Designing a nanobody against a RimJ/RimL family acetyltransferase

The target is a bacterial protein N-acetyltransferase of the RimJ/RimL family.

Target sequence: MQVPVLTTERLELVSLSKDFLAASLAGERARAEQLGGFELPREWPGTHAPLLRMRLEDLEGDASLQPWLLRALVRPGAGRLMVGYVNFHGAPDERGAVELGYEVFPEHRRQGYAWETVRAVMAWAQREHGIRHFVASVSPGNAPSLAMVRKLGFTRTGSRWDEVDGEELVFEHVTG

Starting nanobody, numbered sequentially along the chain: EVQLVESGGGLVQAGGSLRLSCVASGIDFLPDLMAWYRQPPGNERDWVATIFTDSTVYADSVKGRFTVSRDNAKNTLYLQMNSLEPEDTATYYCWDYDRDIWGQGTLVTVSS

In silico complex, binder last:
Amino acid sequence: MQVPVLTTERLELVSLSKDFLAASLAGERARAEQLGGFELPREWPGTHAPLLRMRLEDLEGDASLQPWLLRALVRPGAGRLMVGYVNFHGAPDERGAVELGYEVFPEHRRQGYAWETVRAVMAWAQREHGIRHFVASVSPGNAPSLAMVRKLGFTRTGSRWDEVDGEELVFEHVTG
Amino acid sequence: EVQLVESGGGLVQAGGSLRLSCVASGIDFLPDLMAWYRQPPGNERDWVATIFTDSTVYADSVKGRFTVSRDNAKNTLYLQMNSLEPEDTATYYCWDYDRDIWGQGTLVTVSS
């Protein structure tokens, strides 16, 4: 199944295939760029290797998950540079909720890319799969993400402890 | 109108201590989620600490030296700063997440 590219005002959100993830983890930069159709940041996968490994394992277990998992944020035209990523952590859970995560790479921040991206993937999930329940977990020191979830109308519903990330605040949004 | 007013800033020698206050007015008690931020001269605001319920999380650069506490009877959030370094020089702000309001800031200058 081919996962369609999503577009925003300024970005293409390109789904990352199993082969792309494997090539990235193997250090095969040229092949990863060919498979993705965009230019990778200089240090890829860098600190993201654990995330890529996790998503590769997910896809090896169930290829149908790909639409929910990683998408590269790509700026078309000027070299088609990857400026970040977005994903849901999986398909909808038993409540019908999906949890989203994202990052705009530091040199590309403060241009509204995260806002565009999150709105686009939420609209896609709502339009294509009827999703009405979204979850985000945000580290207490991540002011940009805290501001974003507030602007998106998310409500803080709790917190949880994660052995890797420590204390995280949990926000939820239910659309009408 | 809800307002946050920081105070307690000033000039201090390296190795010294200061206690900052953030008084919330116009509400009956302190918001559940609040934070301290600081803005060094010529730089962007940096996160210092976040308090929610009875839990506090600190930035690595201040961990072990700074302590956040609250006094709900006085509607005041405190930042106790010990072992101050010149790099701690900044304007310090408190922030109310739910209302997205900031105080006016209080300047801390740490001399070497």
């Amino acid at each position: 199944m081919q996962v369609p590219v999503l577009t925003t005002e300024r970005l293409e959100l390109v789904s990352l295939s199993k082969d792309f993830l494997a090539a990235s983890l193997a250090g095969e930069r040229a092949r990863a760029e060919q498979l993705g159709g965009f230019e990778l940041p200089r240090e890829w996968p860098g600190t993201h290797a654990p995330l890529l490994r996790m998503r590769l394992e997910d896809l090896e277990g169930d290829a149908s998950l790909q639409p929910w998992l990683l998408r590269a944020l790509v700026r078309p035209g000027a070299g088609r540079l990857m400026v970040g990523y977005v994903n849901f952590h999986g398909a909808p859970d038993e409540r019908g909720a999906v949890e989203l995560g994202y990052e705009v790479f530091p040199e590309h921040r403060r241009q509204g890319y995260a806002w565009e991206t999150v709105r686009a993937v939420m609209a896609w999930a709502q339009r294509e799969h009827g999703i009405r329940h979204f979850v985000a977990s945000v580290s207490p020191g991540n002011a940009p993400s805290l501001a974003m979830v507030r602007k998106l109308g998310f409500t803080r519903t709790g917190s949880r402890w994660d052995e890797v990330d420590g204390e995280e605040l949990v926000f939820e949004h239910v659309t009408g | 109108e809800v307002q946050l007013v920081e105070s307690g800033g000033g000039l201090v020698q390296a190795g010294g201590s200061l206690r900052l206050s953030c008084v919330a007015s116009g509400i009956d008690f302190l918001p559940d989620l609040m934070a301290w931020y600081r803005q060094p001269p010529g730089n962007e605001r940096d996160w210092v600490a976040t308090i929610f319920t009875d839990s506090t999380v600190y930035a690595d650069s201040v961990k072990g030296r700074f302590t956040v506490s609250r006094d709900n009877a006085k509607n005041t959030l405190y930042l106790q700063m010990n072992s101050l370094e010149p790099e701690d020089t900044a304007t310090y702000y408190c922030w109310d997440y739910d209302r997205d309001i900031w105080g006016q800031g209080t300047l801390v200058t740490v001399s070497s």

All structures and mutation effects here are computed predictions, not measurements.

Round 1. Is the binder mutation D100Q predicted to harm or help the complex, relative to the parent (the best design so far)?

Result: Harm. In the parent, D100 in CDR3 lies against R150 on a target helix and forms a salt bridge with it. Glutamine can hydrogen bond but has no charge, and the variant cannot be placed on the target with confidence. The charge pairing probably matters.

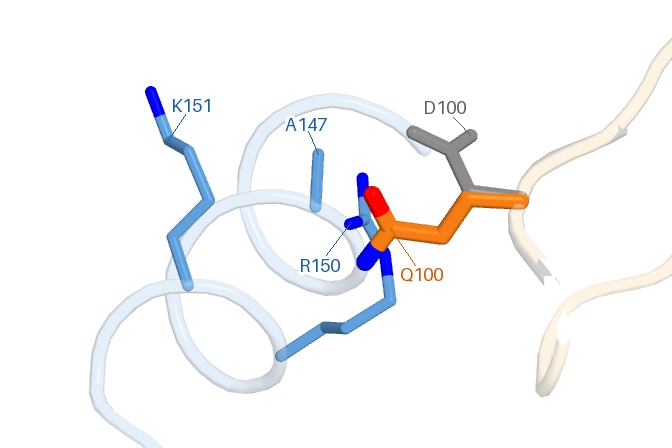
D100Q overlaid on the parent's pose near the target's A147, R150 and K151, with the old side chain gray, the new one orange and target residues blue. Throughout, dashed lines are the polar contacts of just the one model drawn; the description keeps to bonds found in a majority of the models.

Round 2. Does T50V favor or disfavor predicted binding?

Result: It disfavors it. The binder's T50, in CDR2, rests on the target's loop residue P140 and hydrogen bonds to its backbone. Valine is nearly the same shape but has a methyl in place of the hydroxyl. No reliable pose emerges, suggesting that the hydrogen bond helps locate the binder.

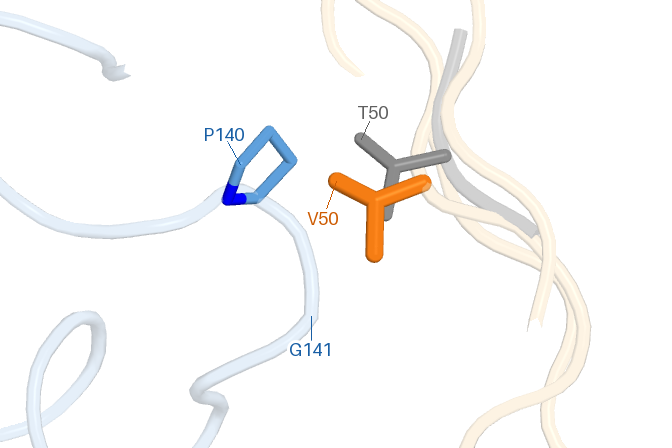
T50V overlaid on the parent's pose beside the target's P140 and G141.

Round 3. Is the L33T variant predicted to improve on the parent?

Result: No, it is a step backward. L33 in CDR1 leans on the target's strand residues R156 and L169, whereas the shorter, more polar threonine makes no lasting contact. The binder's D32 also loses its salt bridge to the target's R156, and its T50 lets go of the target's P140. Leucine seems to steady the surrounding interface.

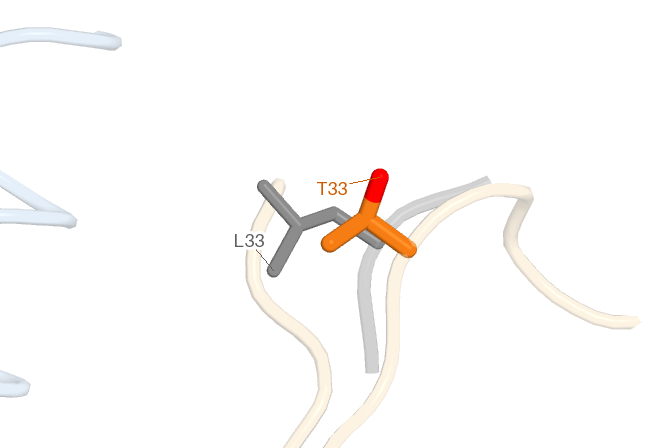
L33T, with the old binder overlaid on the new pose and no target residue near enough to draw.

Round 4. What happens to predicted binding with W95Q+Y97R?

Result: It gets much weaker. In CDR3, W95 covers the target's L146, while Y97 nestles against the target's L146, R150 and F171. Both aromatic rings give way to polar side chains, and the binder finds no dependable position. Losing hydrophobic cover is a likely cause, though this round cannot divide the blame.

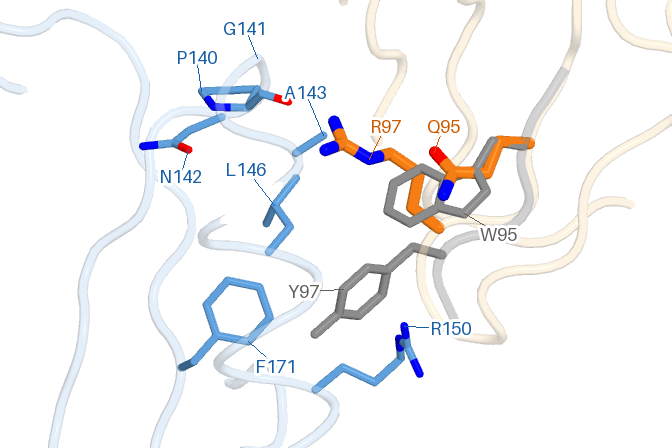
W95Q+Y97R overlaid on the parent's pose, with the target's P140, A143, L146, R150 and F171 among the residues drawn.

Round 5. Is D100E expected to harm or help the complex?

Result: Harm. Glutamate keeps the negative charge that pairs with the target's R150, but is one methylene longer, and the pose becomes uncertain. Together with D100Q, this suggests that the site needs aspartate's short reach and that charge alone is not enough.

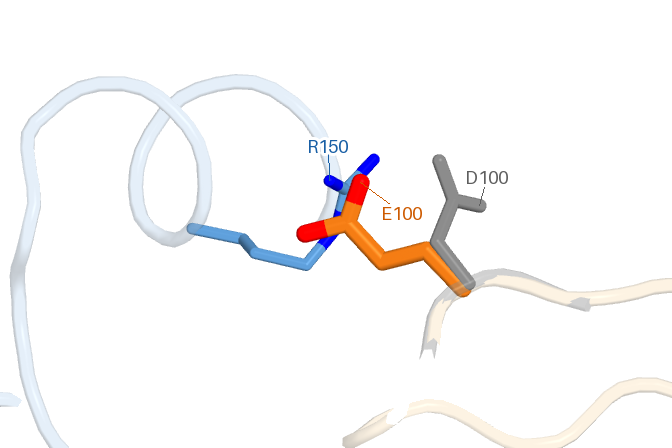
D100E overlaid on the parent's pose next to the target's R150.

Round 6. Is modelled binding favored or disfavored by D32E+T50W?

Result: Strongly disfavored. D32E lengthens the CDR1 side chain that pairs with the target's R156. T50W replaces the hydroxyl bonded to the target's P140 backbone with a bulky ring system. The complex has no trustworthy pose. Crowding at the target loop is plausible, but neither mutation is tested alone.

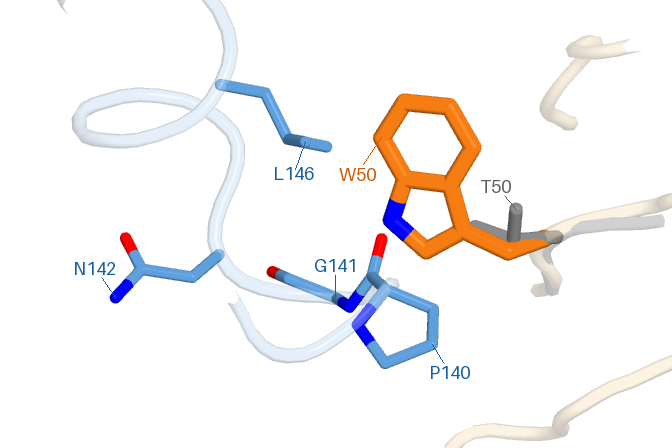
T50W overlaid on the parent's pose near the target's P140, G141, N142 and L146.

Round 7. Would F52W be a predicted improvement on the parent?

Result: Yes, a large one. F52 in CDR2 sits against the target's P140, E167 and L169, between the loop and the strands. Tryptophan touches the same residues, so the gain does not come from new partners. Its broader ring probably fills the space more completely. The binder's D100 stops packing against the target's R150 but keeps the salt bridge. The F52W variant becomes the parent.

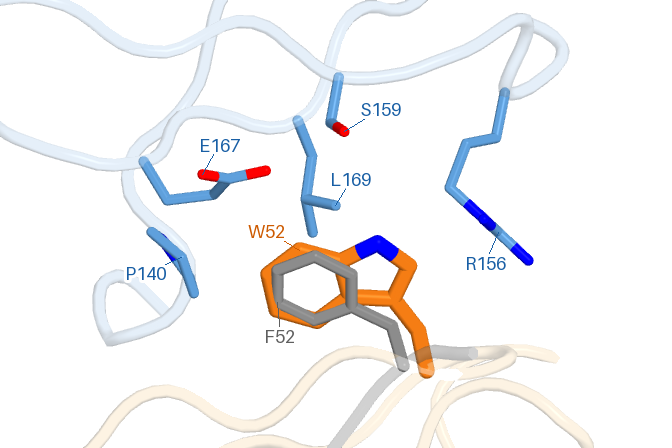
F52W among the target's P140, R156, S159, E167 and L169.

Round 8. How does predicted binding change with Y97M?

Result: It weakens. Methionine still touches the target's L146, and its backbone hydrogen bonds to the target's R150, but tyrosine's packing against R150 and F171 is gone. Elsewhere, the binder's D98 gains a salt bridge to the target's R156, while framework residue W102 leaves the target's A143. A flexible hydrophobic chain appears to be a poor substitute for a flat ring here.

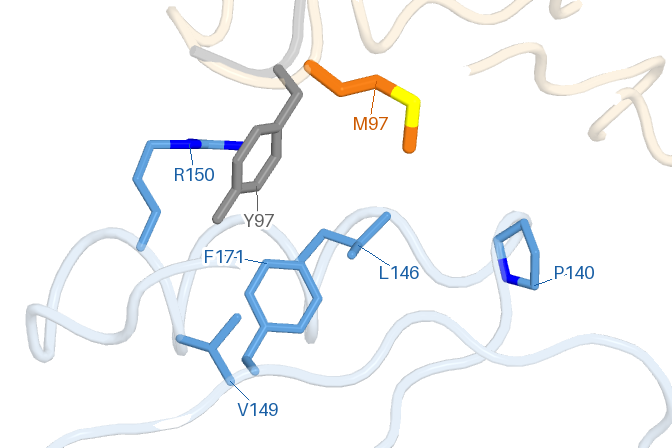
Y97M near the target's P140, L146, V149, R150 and F171.

Round 9. Does the prediction make T53Y harmful or helpful?

Result: Very harmful. T53 in CDR2 only grazes the target's R156, yet with tyrosine there the binding pose is no longer well defined. So faint a contact does not explain the loss. Threonine may instead support the shape of CDR2, next to W52.

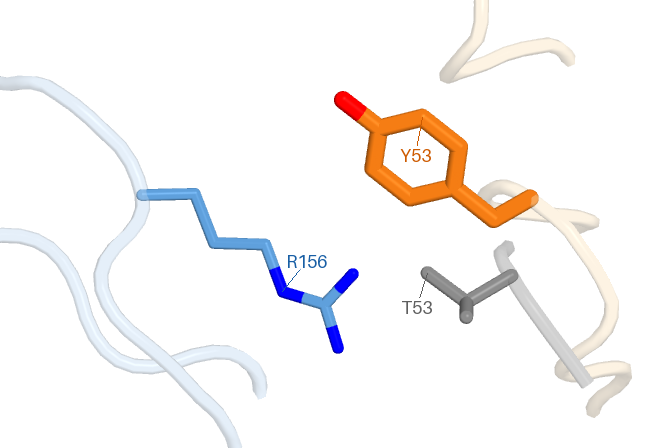
T53Y beside the target's R156.

Round 10. Does T50V+Y97R favor or disfavor binding in the model?

Result: It disfavors it heavily. The binder loses both the hydroxyl that bonds to the target's P140 backbone and the ring that lies on the target's L146, R150 and F171. No convincing pose remains. T50V was already unfavorable in the earlier parent, but its share of this loss is unknown.

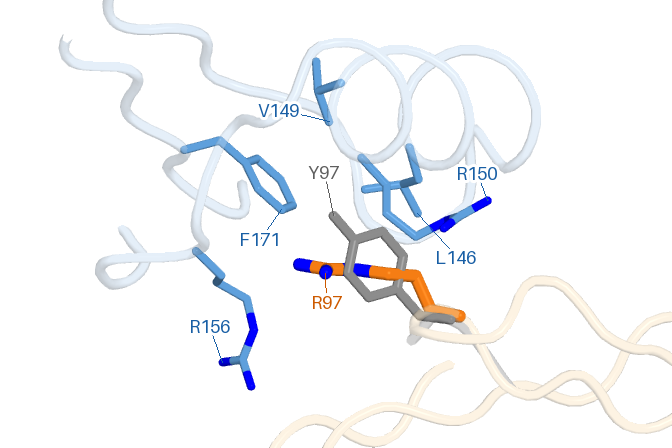
Y97R overlaid on the parent's pose near the target's L146, V149, R150, R156 and F171.

Round 11. Is W52D+Y97W predicted to do better than the parent?

Result: No, it does worse. Aspartate at binder position 52 forms a salt bridge with the target's R156 and still touches L169, but gives up P140 and E167. Tryptophan at 97 keeps tyrosine's packing partners and adds hydrogen bonds with the target's L146 and R150.

The binder's L33 now reaches the target's F171 and its D100 again packs against the target's R150, while its W95 and W102 both leave the target's A143. Given round 7, losing the ring at 52 may outweigh the new bonds, but the effect of Y97W alone remains open.

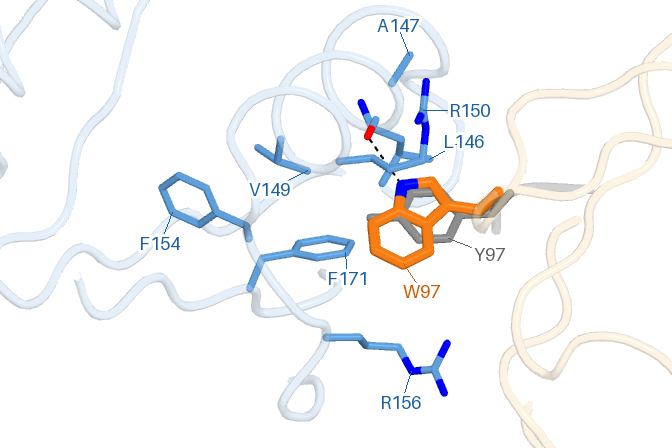
Y97W surrounded by target residues including L146, R150, F154, R156 and F171.

Round 12. What happens to predicted binding if we go with Y97R alone?

Result: It falls sharply. The variant has no reliable pose, so this mutation is enough to cause a large loss without W95Q or T50V. Arginine would bring a positive charge next to the target's R150 and remove the ring from L146 and F171. Repulsion and poorer packing probably both contribute.

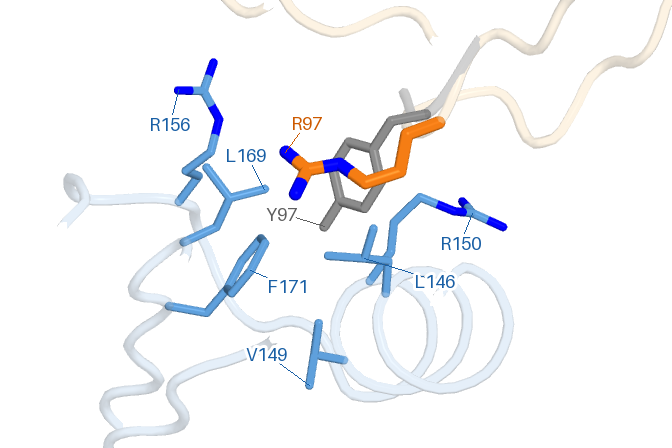
Y97R overlaid on the parent's pose, with the target's L146, V149, R150, R156, L169 and F171.

Round 13. Is V57R+W95E expected to be harmful or helpful?

Result: Very harmful. V57 in CDR2 touches the target's P140 and E167, and arginine keeps only P140. Glutamate at 95 trades tryptophan's cover of the target's A143 and L146 for a salt bridge with R150. The binder's Y97, D98 and D100 gain contacts with the target's L146, R156 and R150, respectively.

The framework, however, loosens. Its Y37 loses hydrogen bonds to the target backbone at G141 and A143, and its W47 comes off the target's P140. New salt bridges apparently cannot make up for a poorer fit around this loop and helix, whichever mutation is responsible.

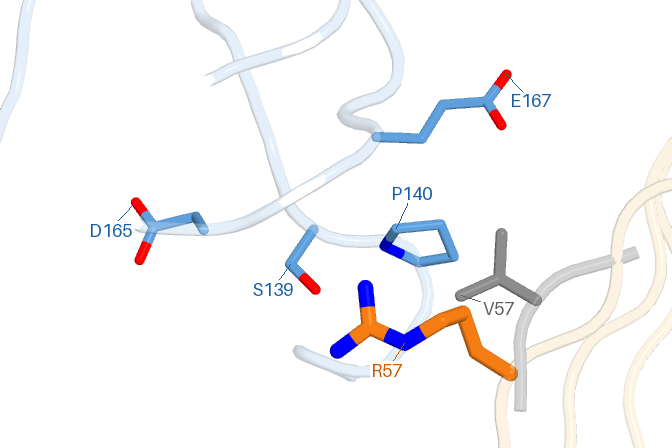
V57R near the target's S139, P140, D165 and E167.

Round 14. Does T50F+T53E favor or disfavor computed binding?

Result: It strongly disfavors it. Glutamate at 53 could in principle pair with the target's R156, but phenylalanine at 50 cannot make threonine's hydrogen bond to the target's P140. The binder is not placed with any certainty. The two effects cannot be separated, although every replacement tried at 50 lacks the hydroxyl and belongs to a poorer design.

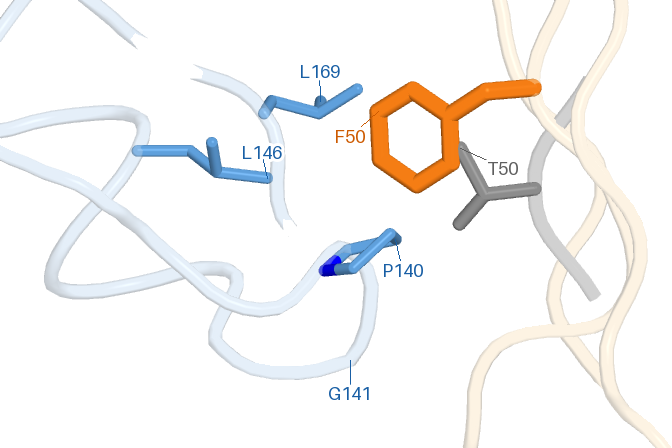
T50F near the target's P140, G141, L146 and L169.

Round 15. Is the Y97I+D100K variant a predicted advance over the parent?

Result: No, it is a long step backward. Isoleucine is hydrophobic but lacks the flat face that tyrosine lays against the target's L146, R150 and F171. Lysine reverses the charge that paired with R150. No dependable pose is found, perhaps because both of these partners of the target's arginine change at once.

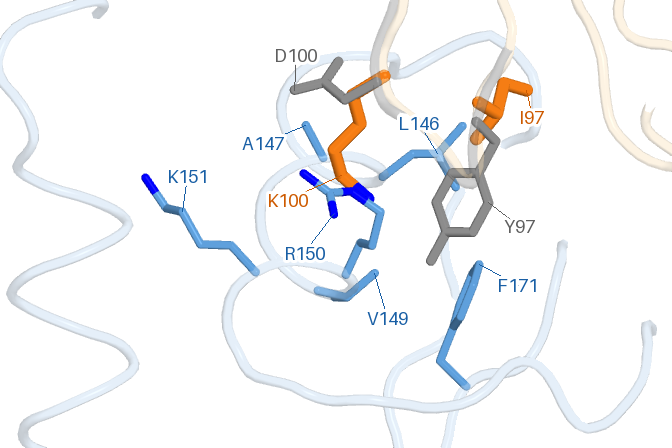
Y97I+D100K overlaid on the parent's pose near the target's L146, A147, V149, R150, K151 and F171.

Round 16. Where does Y97R+D100S leave predicted binding?

Result: Much weaker. Serine removes the negative charge facing the target's R150, arginine adds a positive one nearby, and the pose is again unresolved. Since Y97R causes a large loss alone, this says little about serine, except that it does not rescue the design.

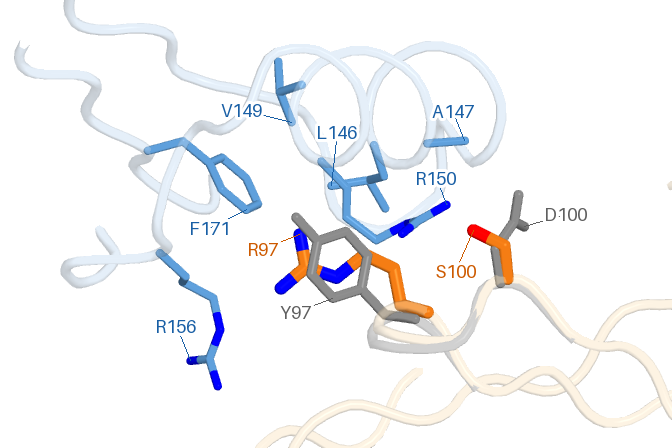
Y97R+D100S overlaid on the parent's pose near the target's L146, A147, V149, R150, R156 and F171.

Round 17. Is S55K+R99Y predicted to harm or help the complex?

Result: Help. Neither S55 in CDR2 nor R99 in CDR3 makes a lasting target contact in the parent. Lysine at 55 reaches the target's strands, hydrogen bonding to S159 and forming a salt bridge with E167. Tyrosine at 99 still has no stable partner. The contacts point to the lysine, but an indirect effect of R99Y, such as removing positive charge from CDR3, cannot be excluded. Both mutations are kept.

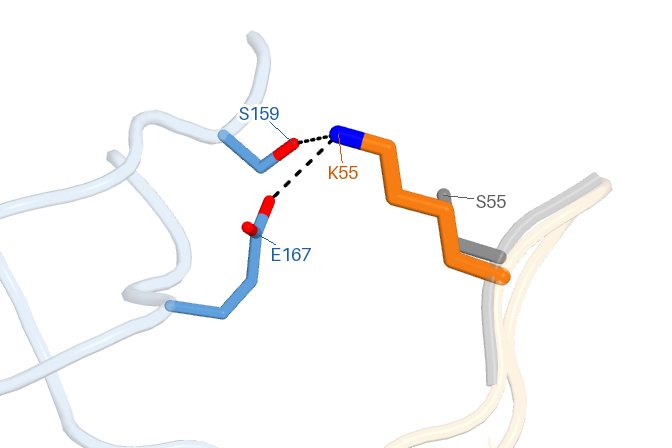
S55K with the target's S159 and E167.

The best design overall carries F52W+S55K+R99Y. It has a confidently modelled interface and is predicted to bind far better than the starting nanobody.

Final sequence: EVQLVESGGGLVQAGGSLRLSCVASGIDFLPDLMAWYRQPPGNERDWVATIWTDKTVYADSVKGRFTVSRDNAKNTLYLQMNSLEPEDTATYYCWDYDYDIWGQGTLVTVSS

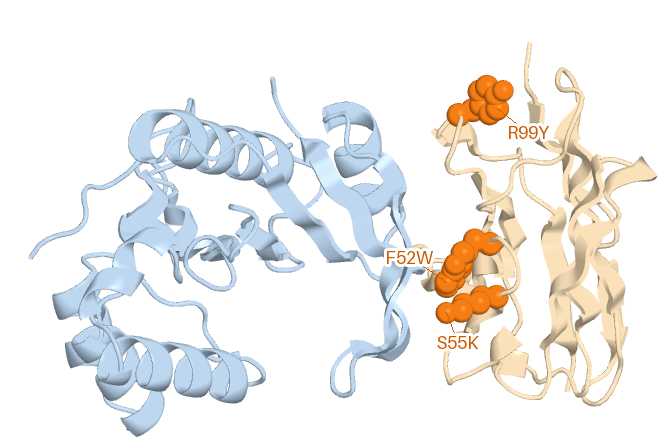
The whole final complex, with the target pale blue, the binder pale orange and side chains that differ from the start as orange spheres.

The predictions favor a binder that fits closely around the target's P140 loop. A small hydroxyl side chain, T50, bonds to the loop's backbone, while the binder's W47 and V57 pack against it and its Y37 bonds to the backbone at the target's G141 and A143. Position 52 does best with tryptophan, which spans the target's P140, S159, E167 and L169.

Along the target's helix, the predictions favor aromatic rings and a short acid: W95 over A143 and L146, Y97 against L146, R150 and nearby F171, and D100 paired with R150. On the target's strands, the favored design places hydrophobic L33 on L169, acidic D32 at R156 and basic K55 at S159 and E167.

The models argue against removing the hydroxyl at binder position 50, shrinking L33 to threonine, putting a bulky ring at 53, lengthening or neutralizing D100, and bringing positive charge toward the target's R150. Variants that trade an interface ring for a salt bridge also fare poorly, while the favored design adds its new charge pair with the aromatic packing intact.